The target was a gamma-glutamylcyclotransferase from Hyphomicrobiales: MPLYFAYGANMDVAAMTTRCPKSRPLGLARLAGRRFIVMEAGYASVVRDTRTFVHGLLWDLALSDTPALDRYEEVSHGLYRKAVLPVSRRPAGFVQALIYIGSSAREGAPKSGYLENVIASARALGLPALYISHLESLLPTRC

The starting binder was a nanobody, numbered sequentially rather than by an antibody scheme: QVQLVESGGGLVQPGRSLRLSCAASGYTISSALSAWYRQAPGKQRELVASIVVDGRTYYADSVKGRFTISRDNGKNTVYLQMNSLKPEDTAVYYCNVLPPGYWGQGTQVTVSS

Predicted structure:
Amino acid sequence: MPLYFAYGANMDVAAMTTRCPKSRPLGLARLAGRRFIVMEAGYASVVRDTRTFVHGLLWDLALSDTPALDRYEEVSHGLYRKAVLPVSRRPAGFVQALIYIGSSAREGAPKSGYLENVIASARALGLPALYISHLESLLPTRC
Amino acid sequence: QVQLVESGGGLVQPGRSLRLSCAASGYTISSALSAWYRQAPGKQRELVASIVVDGRTYYADSVKGRFTISRDNGKNTVYLQMNSLKPEDTAVYYCNVLPPGYWGQGTQVTVSS
């Protein structure tokens, strides 16, 4: 069964359980050499940045759930592409994990409510405070 | 074999309180992120509260100030104290622990006049 690294909306355990009912969360992981962004389509992606990590939730993805996950990520319509990258996890070590990377590295404003939900999931999972502050810095500036 | 058993649900009037318990066996609560979720009929399951290993807590905005998550490591049990209950709190409440993401069977909470 493939391992799947979720760094955006699929850190919401309940929503992901509904979407992928045979898959199970395995715990926290991080992706080195990448930075979380909101891409111009308004959803999360990652870009190369050698000094930072992207934090997320590792899933044991059931093969029967892969089509539903691909539909959610709109792979056939080019919104996300699939990659396999090493992520570090507890108690230690690296595992190869499926990750969905946005088709654009150009940053933009998040869809209404989207990033707030990602931040809420990050807080509920207890991700590091400095990482959560980075996510919060991507919220739109009020006029 | 891991089991999570929720209890403490029931029918109560608005403004009253309930305390939910999630007793674990075959799993050590003190080493885990524990959470309460709820699901009303026809709605998505939503996070209510979580408590991480070091004791930090998180609450959904809809329950802040009214609900309190806690744990008793000696009893291997997670609690949800629910005060000032509203009809909108009516749902099946589920206990969840990470890793690897075990769920309880749920306990019904109904808040009605």

The target site comprised helical residues (V13, A14, T17, A120 and R123 to L125), strand residues (R24 to G27 and L57) and loop residues G126 and L127. Initially, the binder's framework met target V13 through W103, A14 through Y37 and R45, and A124 through L47. All mutations were in the binder. Every structure and binding effect was computed, and none was measured.

The first mutant combined S50G, R56L and Y58N in CDR2. S50 had hydrogen-bonded to the backbone of target A124, R56 had grazed G126 and L127, and Y58 had rested against A120, R123 and A124. The combination was predicted to reduce affinity, and the starting design remained the current lead. The mutant could not be placed reliably, perhaps because it gave up both a hydrogen bond and aromatic packing.

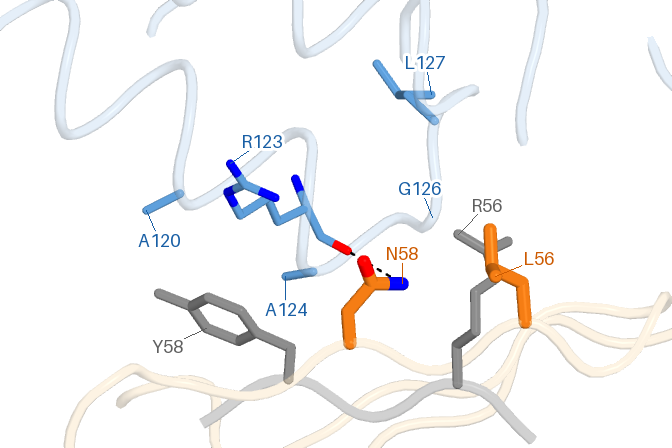
Y58N and R56L near target A120, R123, A124, G126 and L127, with old side chains gray, new ones orange and target residues blue. Each close-up shows one of several predicted models, with close polar atoms joined by dashes; a bond that most other predictions lack is treated as absent in the text.

L33F, V52T and L98F came next. In CDR1, L33 had contacted target L125; in CDR2, V52 had skimmed A124 to G126; and in CDR3, L98 had contacted P25. Modelling indicated that these mutations would probably improve binding greatly, and the mutant became the current lead. F33 covered target A124 and L125, F98 reached P25, L57 and L125, and T52 stayed peripheral. Broader hydrophobic coverage may have helped, although no single mutation could be credited.

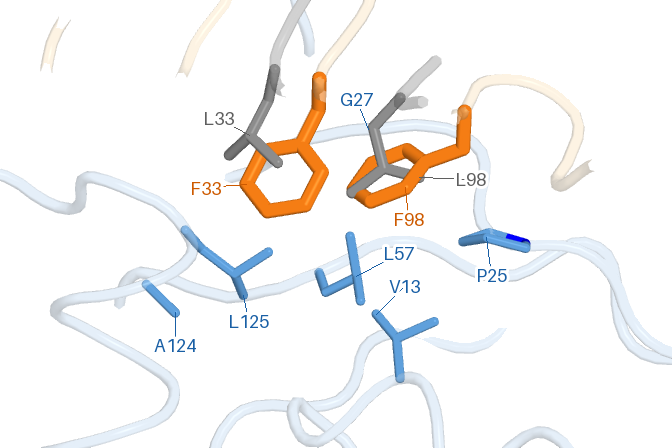
L98F and L33F among target V13, P25, G27, L57, A124 and L125.

S50G alone changed the serine bonded to the target A124 backbone. The prediction was strongly unfavorable. No dependable binding mode emerged, plausibly because glycine has no hydroxyl to make that bond.

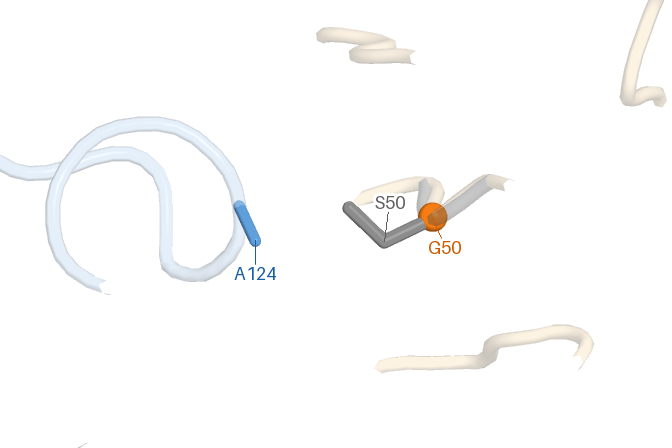
S50G beside target A124, superimposed on the earlier design's pose.

N96M replaced a CDR3 asparagine that had only brushed target V13. It was a predicted gain for binding and was carried forward. M96 packed against V13, suggesting that a longer, nonpolar side chain suited the valine better than a short amide.

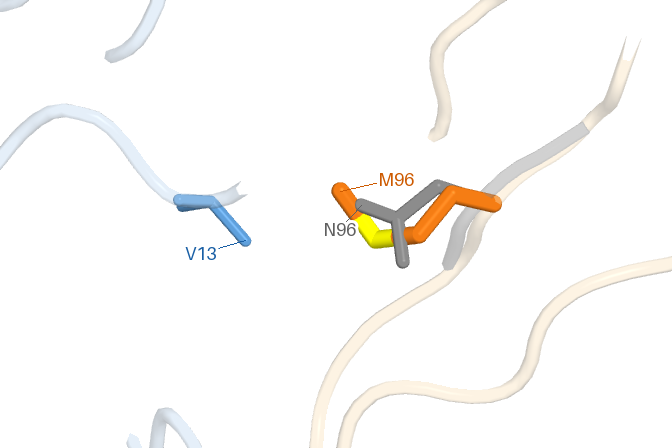
N96M beside target V13.

P100Y altered a CDR3 proline that had lain against target R24. It appeared to leave modelled affinity much lower. The complex was poorly defined; tyrosine may have been too bulky, or the loop may have needed proline's backbone restraint.

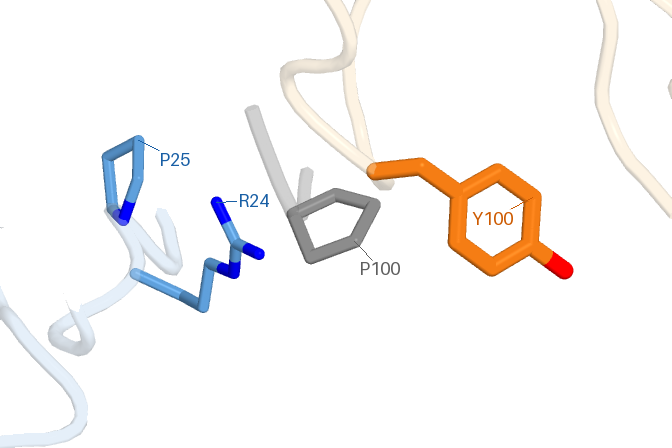
P100Y near target R24 and P25, superimposed on the earlier design's pose.

P100F put phenylalanine at the same contact with target R24. With it, the binder was predicted to grip the target far less well. Placement was again uncertain, which pointed to ring size or the loss of proline rather than to tyrosine's hydroxyl.

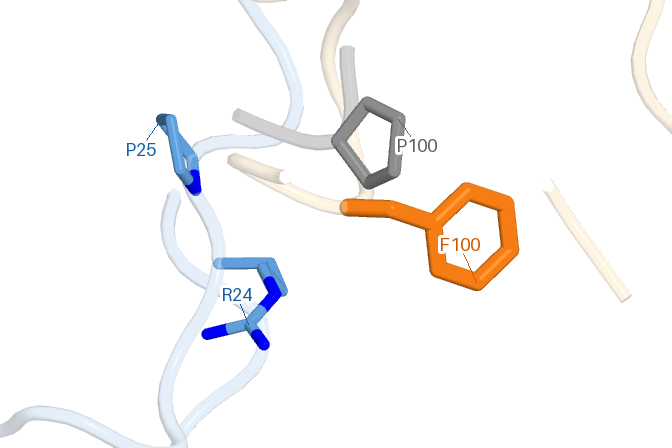
P100F near target R24 and P25.

S50L exchanged the hydrogen-bond partner of target A124 for leucine. In the computed complex, this was a strongly affinity-reducing change. No convincing arrangement was found. Since both glycine and leucine fared badly, the missing hydroxyl seemed the simplest explanation.

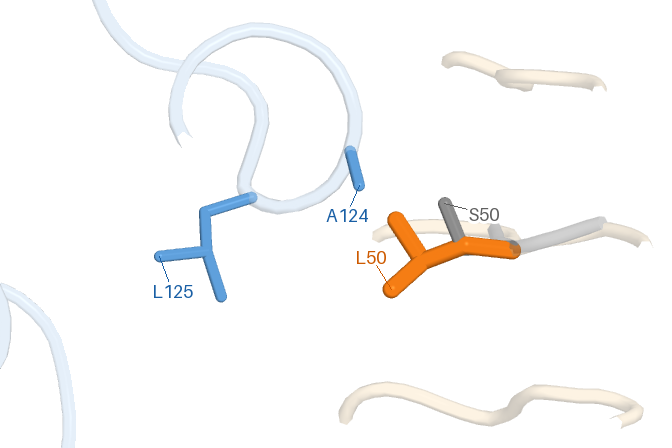
S50L near target A124 and L125, superimposed on the earlier design's pose.

M96A shortened the side chain resting on target V13. The prediction was that binding would be severely compromised. The mutant had no reliable pose, consistent with alanine being too short to reach the valine.

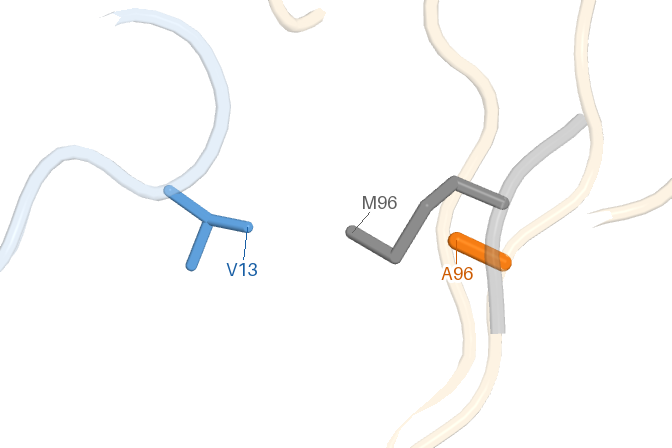
M96A beside target V13.

F33I, R56M and P100A were made together. In the current lead, F33 covered target A124 and L125, R56 lay against G126 and hydrogen-bonded to its backbone, and P100 met R24. The computed effect was highly unfavorable. New contacts could not be assigned, and the loss of the aromatic ring, hydrogen bond or proline could each have contributed.

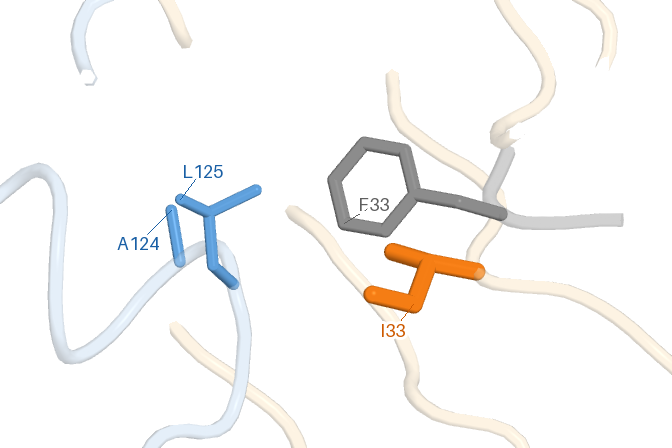
F33I beside target A124 and L125.

F98L restored the original leucine where phenylalanine had touched target P25, L57 and L125. This was a gain for predicted binding, and the mutant became the current lead. L98 kept only the P25 contact, and binder P99 stopped packing against target L26. However, binder P100 now met L26, G101 formed a backbone-to-backbone hydrogen bond with P25, and Y102 hydrogen-bonded to R24. The smaller residue may have let CDR3 settle along the target strand. The earlier triple mutant therefore probably owed its advantage to L33F, V52T or both.

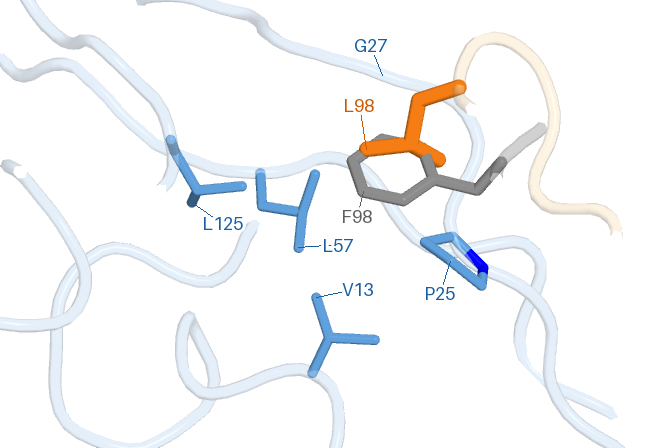
F98L among target V13, P25, G27, L57 and L125.

The next mutant carried F33L, T52E and P99D. F33 had covered target A124 and L125, while T52 had lightly touched L125 and G126, and P99 had grazed L26 and G27. These mutations seemed to leave predicted affinity far lower. No trustworthy pose resulted. Reduced packing at position 33 or the cost of placing carboxylates near nonpolar residues might have been responsible.

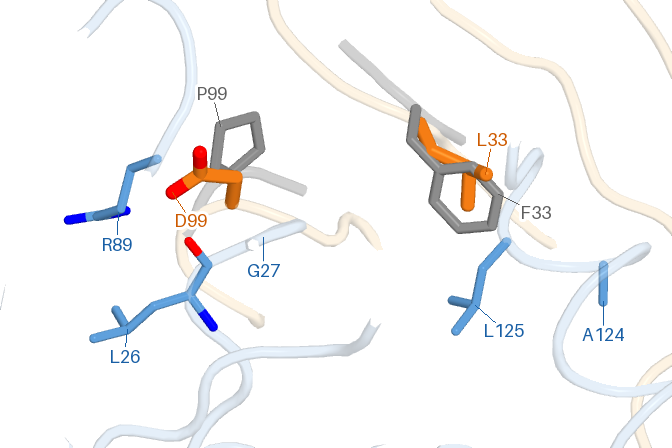
P99D and F33L near target L26, G27, R89, A124 and L125.

F33A, T52N and P99N changed the same three contacts. With them, the binder was expected to hold the target much more weakly. Its position was unresolved even without added charge, making the loss of F33 or P99 a plausible shared cause, although T52 could not be excluded.

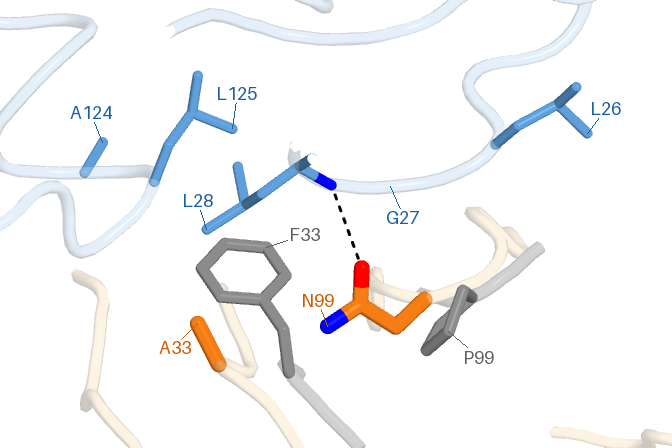
P99N and F33A near target L26, G27, L28, A124 and L125.

G101A added a methyl group to a CDR3 residue whose backbone had hydrogen-bonded to target R24 and P25. The change was predicted to be roughly affinity-neutral and was not retained. A101 kept both bonds and packed against P25. Binder R56 gained a hydrogen bond to the target L127 backbone and L98 reached G27, but M96 lost contact with V13. These shifts may have offset one another.

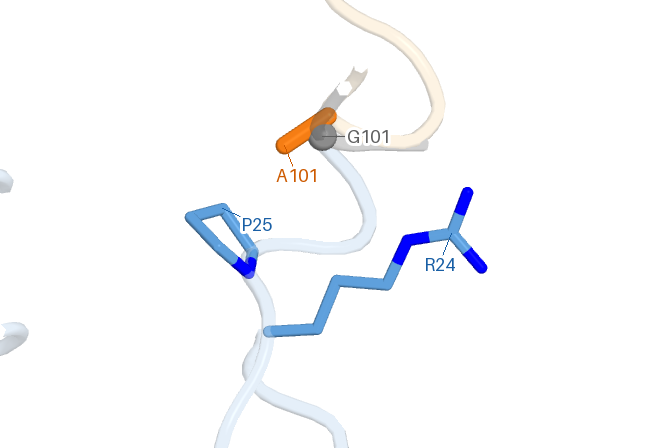
G101A beside target R24 and P25.

Y102Q replaced a CDR3 tyrosine that had both packed against and hydrogen-bonded to target R24. According to the model, binding would probably be greatly impaired. Q102 made no persistent target contact, binder M96 no longer packed against V13, and P100 lost its packing with R24 and L26. The tyrosine may thus have helped seat the whole loop.

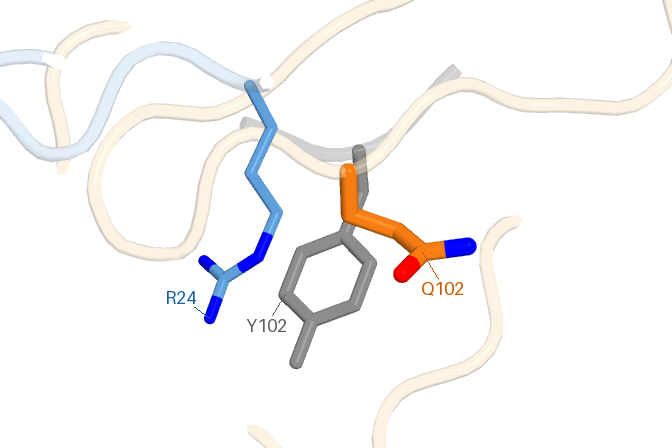
Y102Q beside target R24.

F33P, S50I and R56S together altered the ring over target A124 and L125 and the side chains bonded to the A124 and G126 backbones. The predicted result was very unfavorable. No binding mode could be established. Losing S50 might have sufficed, given the single mutants there, but the effects were not separated.

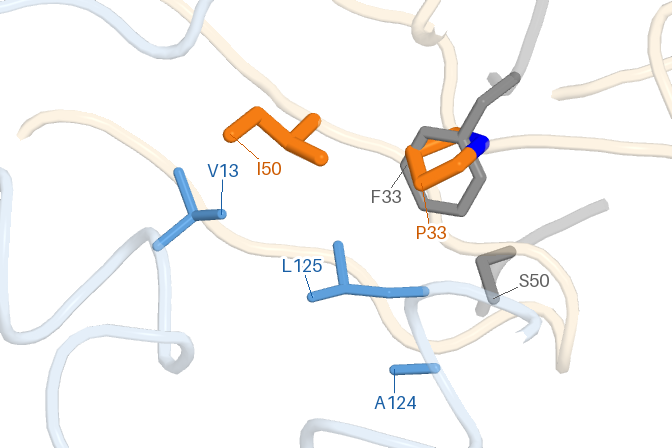
F33P and S50I near target V13, A124 and L125.

Y58I changed the tyrosine lying against target R123 and A124. It was a large loss for computed binding. The pose was uncertain, possibly because branched isoleucine could not replace a broad ring against the helix.

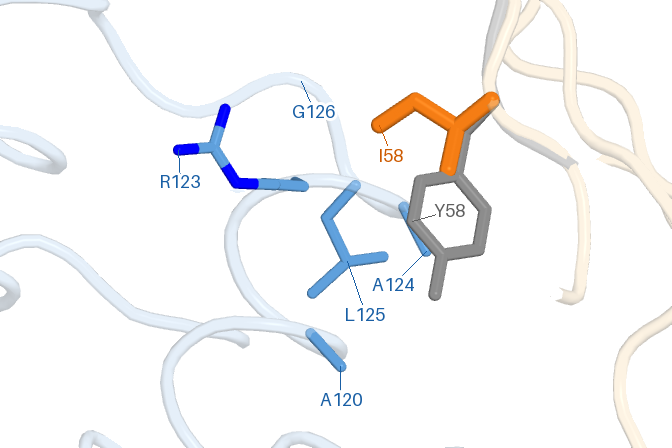
Y58I near target A120 and R123 to G126, superimposed on the earlier design's pose.

The best design overall carried L33F, V52T and N96M, had a confidently modelled interface, and was predicted to bind far better than the start: QVQLVESGGGLVQPGRSLRLSCAASGYTISSAFSAWYRQAPGKQRELVASITVDGRTYYADSVKGRFTISRDNGKNTVYLQMNSLKPEDTAVYYCMVLPPGYWGQGTQVTVSS

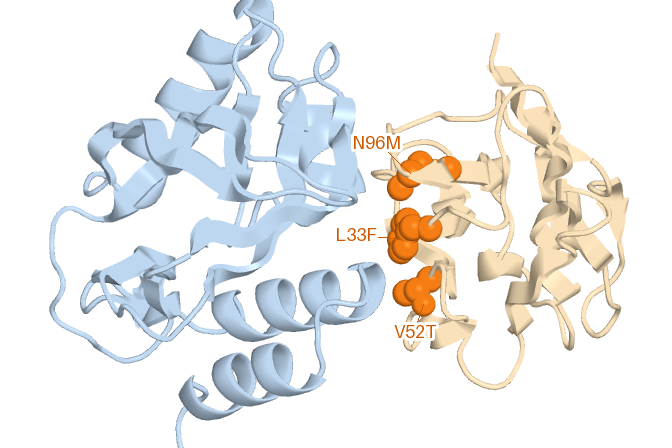
The final complex, with the target pale blue, the binder pale orange and side chains differing from the start as orange spheres.

Around target R123 to G126, the predictions favored aromatic binder residues F33 and Y58, with the small hydroxyl of S50 bonding to the A124 backbone. Binder R56 added a bond to the G126 backbone, although neither it, F33 nor the peripheral T52 was tested alone. At target V13, they favored the long, nonpolar M96 alongside framework Y37 and W103. Along target R24 to L26, they favored a closely seated CDR3, with leucine rather than phenylalanine at 98, proline at 100, glycine or alanine at 101 and tyrosine at 102. They argued against removing the hydroxyl at 50, truncating 96, placing aromatics at 100, or replacing the rings at 58 and 102.